# Changes to a minibinder against 5-formyltetrahydrofolate cyclo-ligase

The target is 5-formyltetrahydrofolate cyclo-ligase from Methylacidiphilum, or possibly one domain of it.

Target sequence: MAVGSSYSLKQVQRRLLKSKVLGLLRQKDRLDASIAITHRLCSHPVWQDAQVVALYSALPSEPDTSDIFRLAKASKKTVLFPRVDKDHLSFFIVDKKEDLEENFLNVLEPRLGCVEASIQDIDLILIPGVGFDRQGHRLGRGLGFYDRCLSLLSPRACRIGLFFSFQEFPKIYTEPHDQRLDLVITEKELIRTSSSC

Starting binder sequence: MKLPEEIKEEFENLADEFLNGDFEVTEEGNIIIDGKEYSKQSLYSAVVARLYEKLMELGLAEEAIDEFVEFMHEKRDELIKRYEEAVREKR

Modelled complex:
Amino acid sequence: MAVGSSYSLKQVQRRLLKSKVLGLLRQKDRLDASIAITHRLCSHPVWQDAQVVALYSALPSEPDTSDIFRLAKASKKTVLFPRVDKDHLSFFIVDKKEDLEENFLNVLEPRLGCVEASIQDIDLILIPGVGFDRQGHRLGRGLGFYDRCLSLLSPRACRIGLFFSFQEFPKIYTEPHDQRLDLVITEKELIRTSSSC
Amino acid sequence: MKLPEEIKEEFENLADEFLNGDFEVTEEGNIIIDGKEYSKQSLYSAVVARLYEKLMELGLAEEAIDEFVEFMHEKRDELIKRYEEAVREKR
């Protein structure tokens, strides 16, 4: 199979899922699902044991992480958020929501005064995307930031995708550099996709 | 918003469940309950998760989350002290 074939199939999958999100997700349903995802995550031993956790700032189409941030703070965890630096993600310590500010795309990111942390210190990372399968493959937004980030993590780090249940595909088409998730959490279930979590 | 008394009561119930129940102690000072190993930090995190579930059951996960976080911060040192005492008594 040629590389262009896999890329073309990913674009088709992205378009199909975008159409489902636009037609299916009400704001209240998003909030209810995000609360259920938060509870499933926080009840899992890997979350309870993690000291350094990396979150993401959610787009409206993604599971919200604001309560996860609050619960991480309540649990005295070190919380990291990403900032895009050219073609990769750098991670910064965030102590309070005022440490996050909107960038030019209206996405919250750490302000310039935040302290950068080593990606090797991450125990657990929450990963967004547009789709997943039961083998732990994920479909990202196409820029590759998380795939490059994931290749640099410590082997001990737990890679957790947060998705709504309707974002499941029977098969996500992959390329050689795509990285797998260890867990997928939806509002309906937790799916273990590797034995390391 | 004011944190419901049910949450404060459940904190005491959970602390008793984890620390006054039947558990084993590892050489590192962790406790084992029903085959699960807890450090003091992971037990505290587990208590946070169980109380968040209670907040969800009350329909207050959105409205009272900030007061809940403050409550847990205030209770952290107390729970850790009770954990350390329980471990010492079992050794």

All structures and binding effects described here are computed and would need experiments to confirm them.

## S42D and I65Y

Together, S42D and I65Y appear to impair predicted binding severely. In the starting design, S42 on binder helix 2 rests against target Q48 and D49, and I65 on helix 3 lies against target R70. The candidate has no reliable docked position. Aspartate could repel D49 and tyrosine could crowd R70, but the pair cannot separate these possibilities. The starting design remains the current lead.

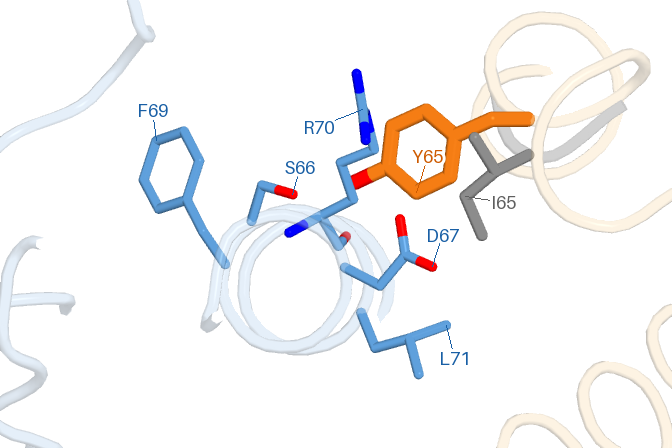
I65Y overlaid on the earlier pose near target D67, R70 and L71, with the old side chain gray, the new one orange and target residues blue. Here and below, any dashes link polar atoms that lie close in one sampled model; a bond that most other predictions lack is treated as absent in the text.

## V69Y

The V69Y variant is expected to lose much of its affinity for the target. V69, on binder helix 3, sits against R70 and A74 of a target helix, whereas the tyrosine candidate cannot be placed with confidence. A plausible reading is that the helices approach too closely here to admit an aromatic ring. Valine stays.

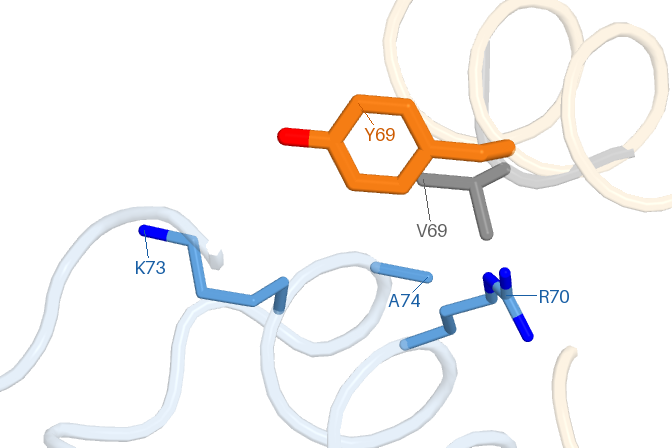
V69Y overlaid on the earlier pose, with target R70, K73 and A74.

## D66S

Looking at D66S, the predicted binding verdict is strongly unfavorable. D66, on binder helix 3, forms a salt bridge with target R70. Serine is shorter and uncharged, so it cannot supply that pairing, and no dependable complex emerges. The opposing charges probably help to position the helix in this design, and aspartate is kept.

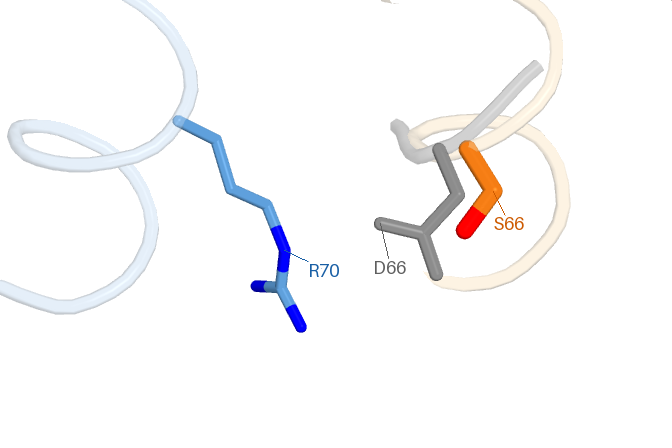
D66S overlaid on the earlier pose, with target R70.

## Y52L and H73Y

The short version for Y52L with H73Y: predicted binding is likely much worse. Y52, on binder helix 2, contacts target T38, H39 and L71. H73, on helix 3, hydrogen-bonds to the backbone of target K73 and touches A74. The candidate's placement is uncertain. Leucine may leave space unfilled, or tyrosine may be too long to reproduce the histidine's bond. Neither change is retained.

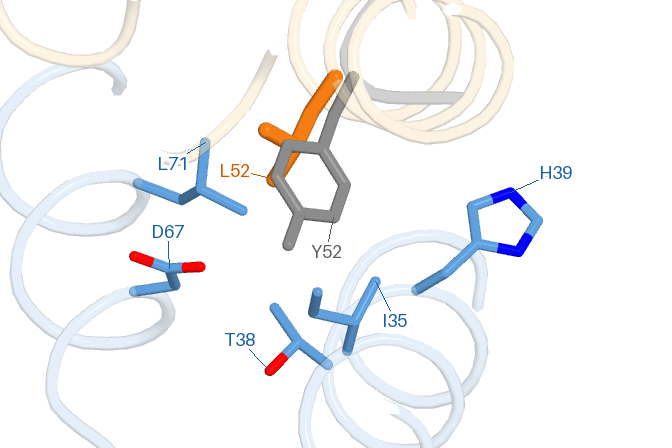
Y52L overlaid on the earlier pose, with target I35, T38, H39, D67 and L71.

## S42D

On its own, S42D appears to weaken modelled binding sharply. The small, neutral serine on binder helix 2 fits beside target Q48 and D49, while the aspartate candidate finds no convincing arrangement. Repulsion from D49 is a reasonable explanation. This change is enough to account for the first candidate's result, which leaves the effect of I65Y unknown. Serine stays.

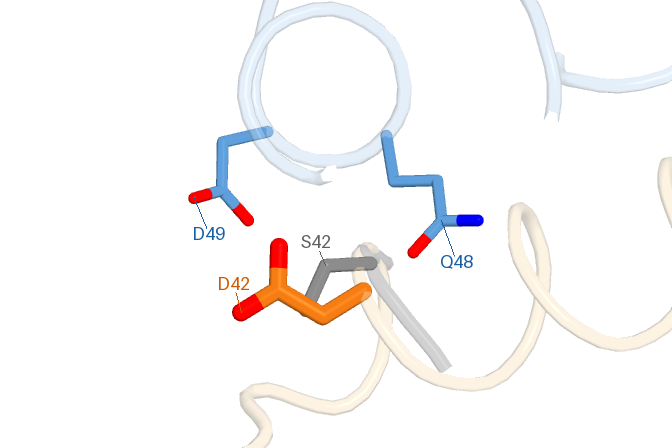
S42D overlaid on the earlier pose, with target Q48 and D49.

## Y38H and R76P

The variant with Y38H and R76P is predicted to lose affinity. Binder position 38, on strand 3, has no persistent target contact with either residue. On helix 3, R76 lies against target K76, whereas proline only grazes target A74.

Elsewhere, binder Y44 loses its contact and backbone hydrogen bond with A74, and S42 leaves target D49. New contacts, from binder Q41, Y44 and S45 to target Q51, K76 and Q48 respectively, do not seem to compensate. Proline may distort helix 3, although Y38H could also contribute. Both changes are dropped.

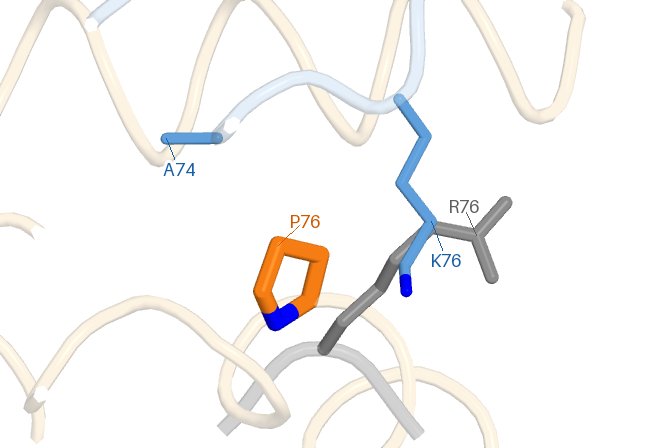
R76P, with target A74 and K76.

## A46Y

Looking at A46Y, the computed verdict on binding is unfavorable. A46, on binder helix 2, only brushes target Q48, and tyrosine makes fuller contact with it. Binder E62 also reaches target I35, but S42 loses target D49. The ring may nudge the helix out of its preferred position, though the contacts do not clearly explain the decline. Alanine is kept.

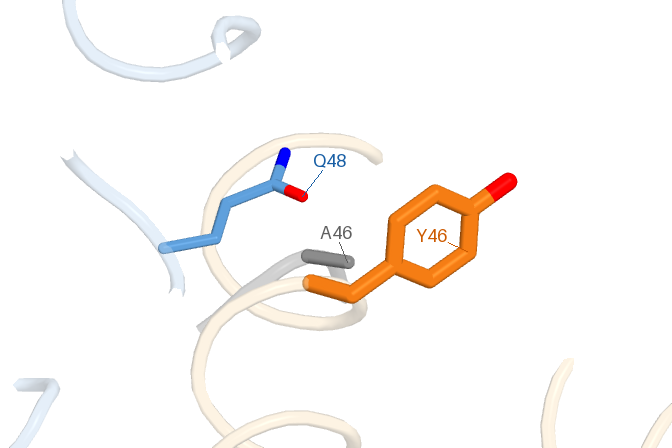
A46Y, with target Q48.

## E53I

The short version for E53I: likely better binding, according to the prediction. E53, on binder helix 2, touches target H39. Isoleucine keeps that contact and adds target C42, suggesting that a nonpolar side chain suits this patch better than a carboxylate.

The surrounding interface also adjusts. Binder S45 gains a hydrogen bond to the backbone of target Q48, A46 settles against Q48, and V48 meets target A74. Binder Y44 stops packing against A74, and Y52 leaves target T38 and H39. This candidate becomes the current lead.

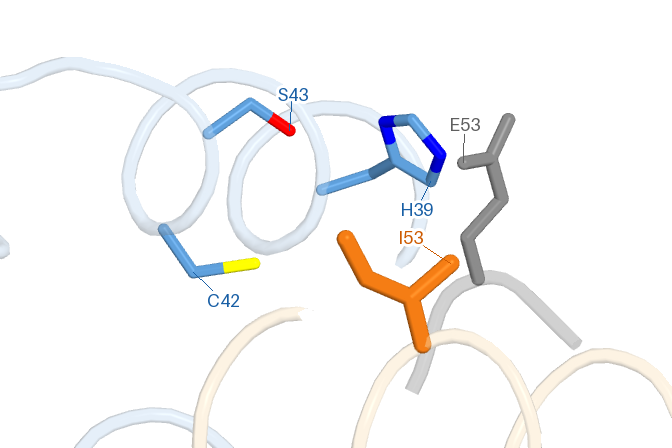
E53I, with target H39, C42 and S43.

## Y52W and H73F

Y52W combined with H73F appears to impair computed binding greatly. In the current lead, binder Y52 hydrogen-bonds to target D67 and lies against D67 and L71. Binder H73 bonds to the target K73 backbone and touches K76. The candidate does not dock convincingly. Tryptophan is bulkier and lacks the hydroxyl, and phenylalanine has no side-chain hydrogen-bonding group, so either could be responsible. The lead is unchanged.

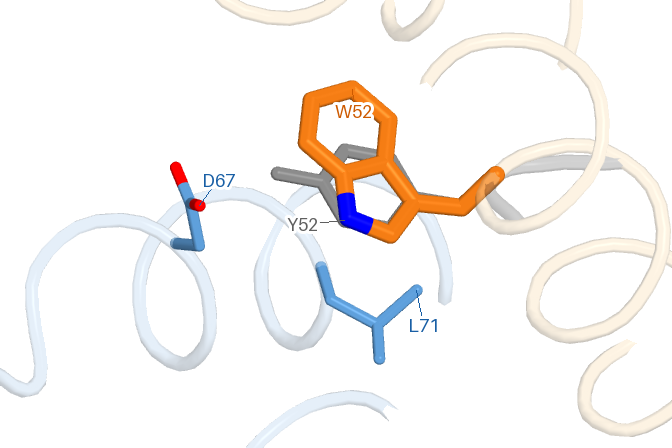
Y52W overlaid on the earlier pose, with target D67 and L71.

## A49R and V69R

The variant carrying A49R and V69R is expected to suffer a large loss of affinity. A49 on binder helix 2 contacts target C42, and V69 on helix 3 contacts target A74. With long, charged arginines replacing these small nonpolar residues, no trustworthy pose results. Crowding is plausible at either site, as is repulsion between binder R69 and nearby target R70 and K73. Neither change goes forward.

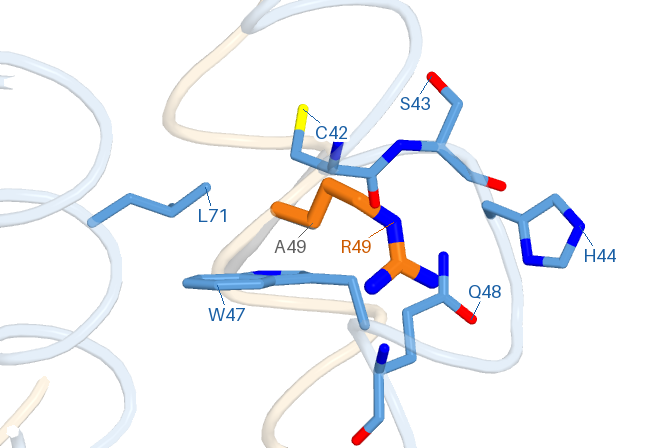
A49R overlaid on the earlier pose, with target C42, S43, W47, Q48 and L71.

## I65V

Looking at I65V, the predicted binding verdict is favorable. Both isoleucine and valine at this position on binder helix 3 rest against target R70, and binder S45 loses its hydrogen bond to the target Q48 backbone. The contacts therefore do not account for the gain, although a side chain one carbon smaller may fit more easily beside R70. I65V joins E53I in the current lead.

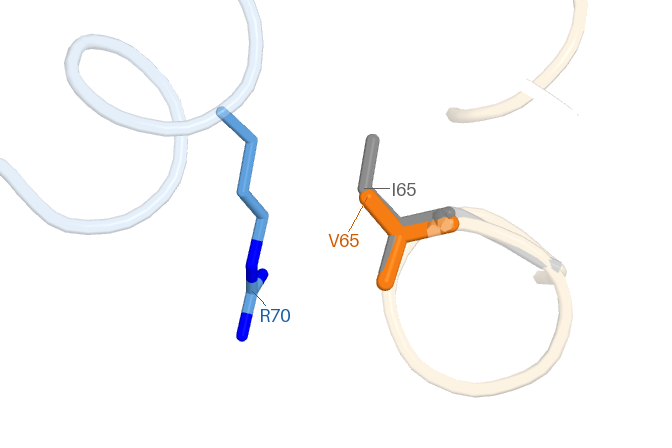
I65V, with target R70.

## R76Y

The short version for R76Y: modelled binding is likely worse. Tyrosine on binder helix 3 contacts target K76, just as arginine does. Binder M56 gains a contact with target H39, while Y52 loses one with target R70. A flexible side chain may suit the target loop better than a rigid ring, but these small shifts offer no firm explanation. Arginine stays.

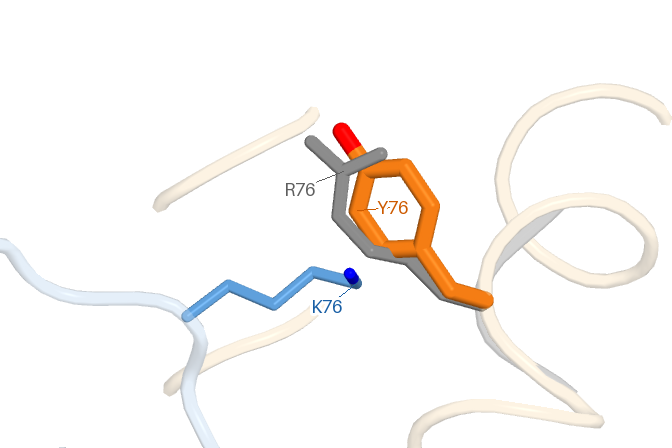
R76Y, with target K76.

## Q41H and V69I

Q41H together with V69I appears to improve predicted binding. Q41, on binder helix 2, only skims target Q48 and Q51, and histidine makes no lasting contact. On helix 3, isoleucine keeps valine's contact with target A74. Its extra carbon may fill that space more snugly, but neither change is tested alone, so the gain belongs to the pair. Both enter the current lead.

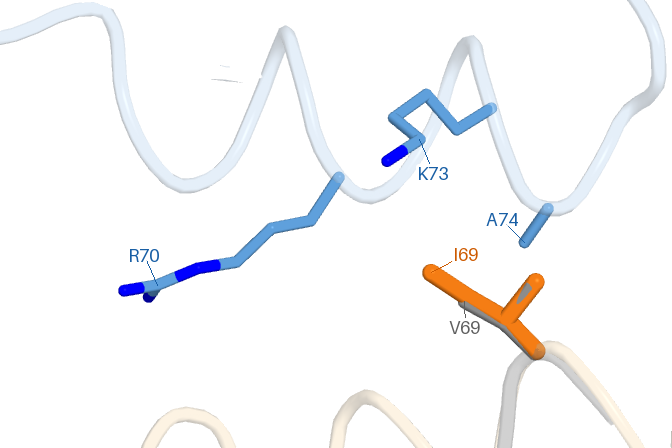
V69I, with target R70, K73 and A74.

## I69F

The I69F variant is predicted to lose a great deal of affinity. I69, on binder helix 3, sits against target A74, and phenylalanine leaves the binder without a well-defined position. Because tyrosine behaves similarly here, ring size and shape are a likelier obstacle than tyrosine's hydroxyl. Isoleucine is retained.

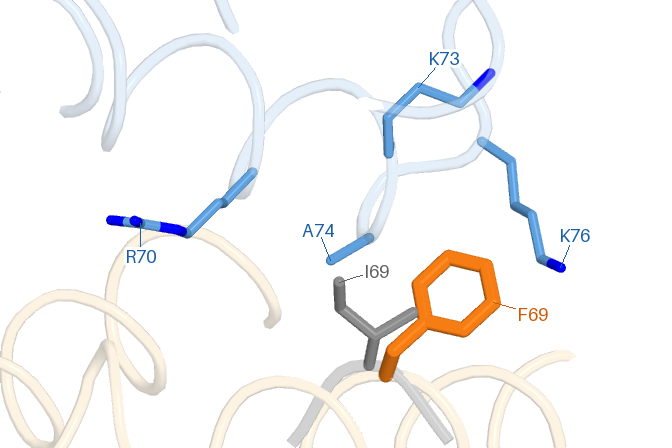
I69F, with target R70, K73, A74 and K76.

## Y52E and R76Q

Looking at Y52E with R76Q, the computed binding verdict is very unfavorable. Binder Y52 hydrogen-bonds to target D67 and lies across D67, R70 and L71, while binder R76 touches target K76. The candidate yields no credible complex. Glutamate removes the ring and could repel D67, although a contribution from R76Q cannot be excluded. The current lead stands.

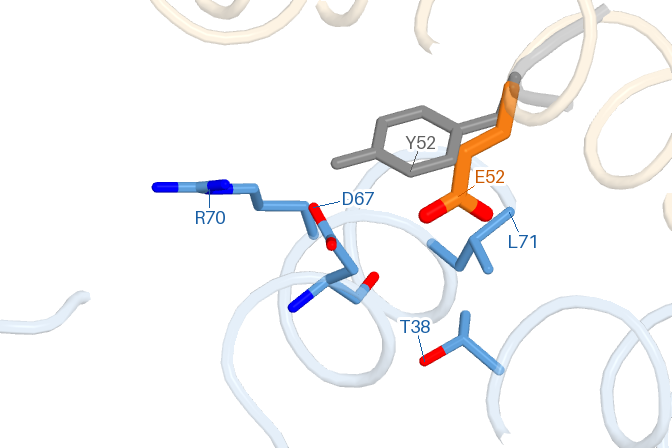
Y52E overlaid on the earlier pose, with target T38, D67, R70 and L71.

## Y44R

The short version for Y44R: predicted binding is likely far worse. Y44, on binder helix 2, hydrogen-bonds to the backbone of target A74 and rests on S75. Arginine bonds to the S75 backbone instead and loses the packing. It may be a poor substitute because it lacks the ring and brings positive charge near target K76 and K77. Tyrosine stays.

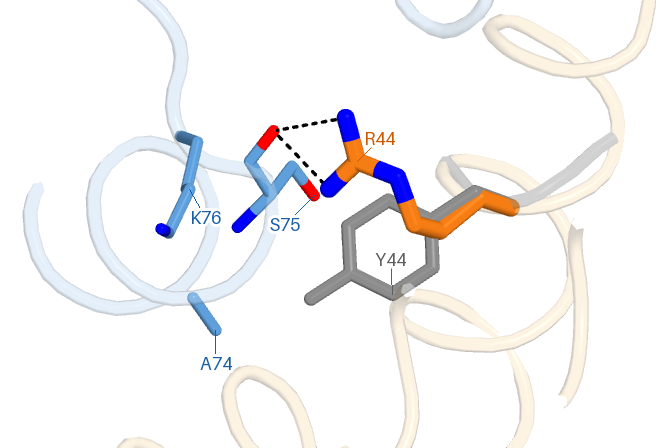
Y44R, with target A74, S75 and K76.

## The final design

The best design overall carries Q41H, E53I, I65V and V69I. Its predicted binding is far better than that of the starting design, and its interface is modelled with confidence.

Final binder sequence: MKLPEEIKEEFENLADEFLNGDFEVTEEGNIIIDGKEYSKHSLYSAVVARLYIKLMELGLAEEAVDEFIEFMHEKRDELIKRYEEAVREKR

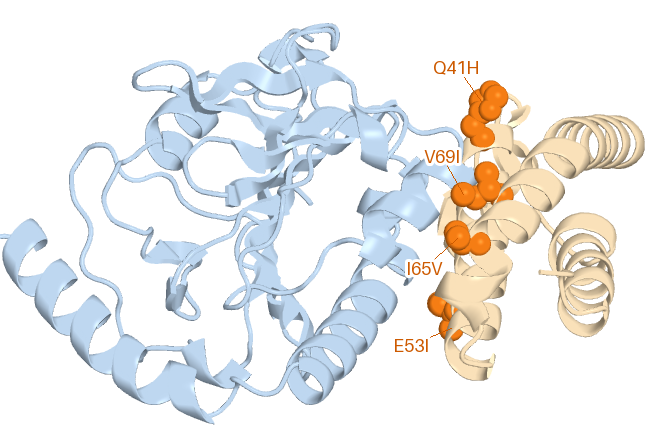
The whole final complex, with the target pale blue, the binder pale orange and side chains that differ from the start as orange spheres.

## What the predictions favor against this target

Binder helices 2 and 3 carry most of the interface, and the predictions favor compact nonpolar side chains along them. Isoleucine at binder position 53 covers target H39 and C42, with A49 also against C42. Valine at 65 suits target R70. Valine or isoleucine at 69 fits against target A74, which binder V48 and F68 also contact.

The predictions also favor keeping the residues that make polar contacts. Binder Y44 and H73 hydrogen-bond to the target backbone at A74 and K73, and Y52 bonds to target D67 while covering R70 and L71. Support for Y52 and H73 is less direct, since both are changed only in combinations. Aspartate is preferred to serine at binder position 66, although its initial salt bridge with target R70 is not among the final contacts. Small, neutral residues at binder 42 and 46 suit target D49 and Q48, and arginine at 76 fares best of the residues tried beside target K76.

On the binder, the predictions argue against aspartate at 42, arginine at 44, and aromatic rings at 46, 69 and 76. Proline at 76 and arginine at 49 or 69 are suspect, but appear only in paired changes. Extra contact alone does not ensure better predicted binding, and a close match in size and charge seems to matter more.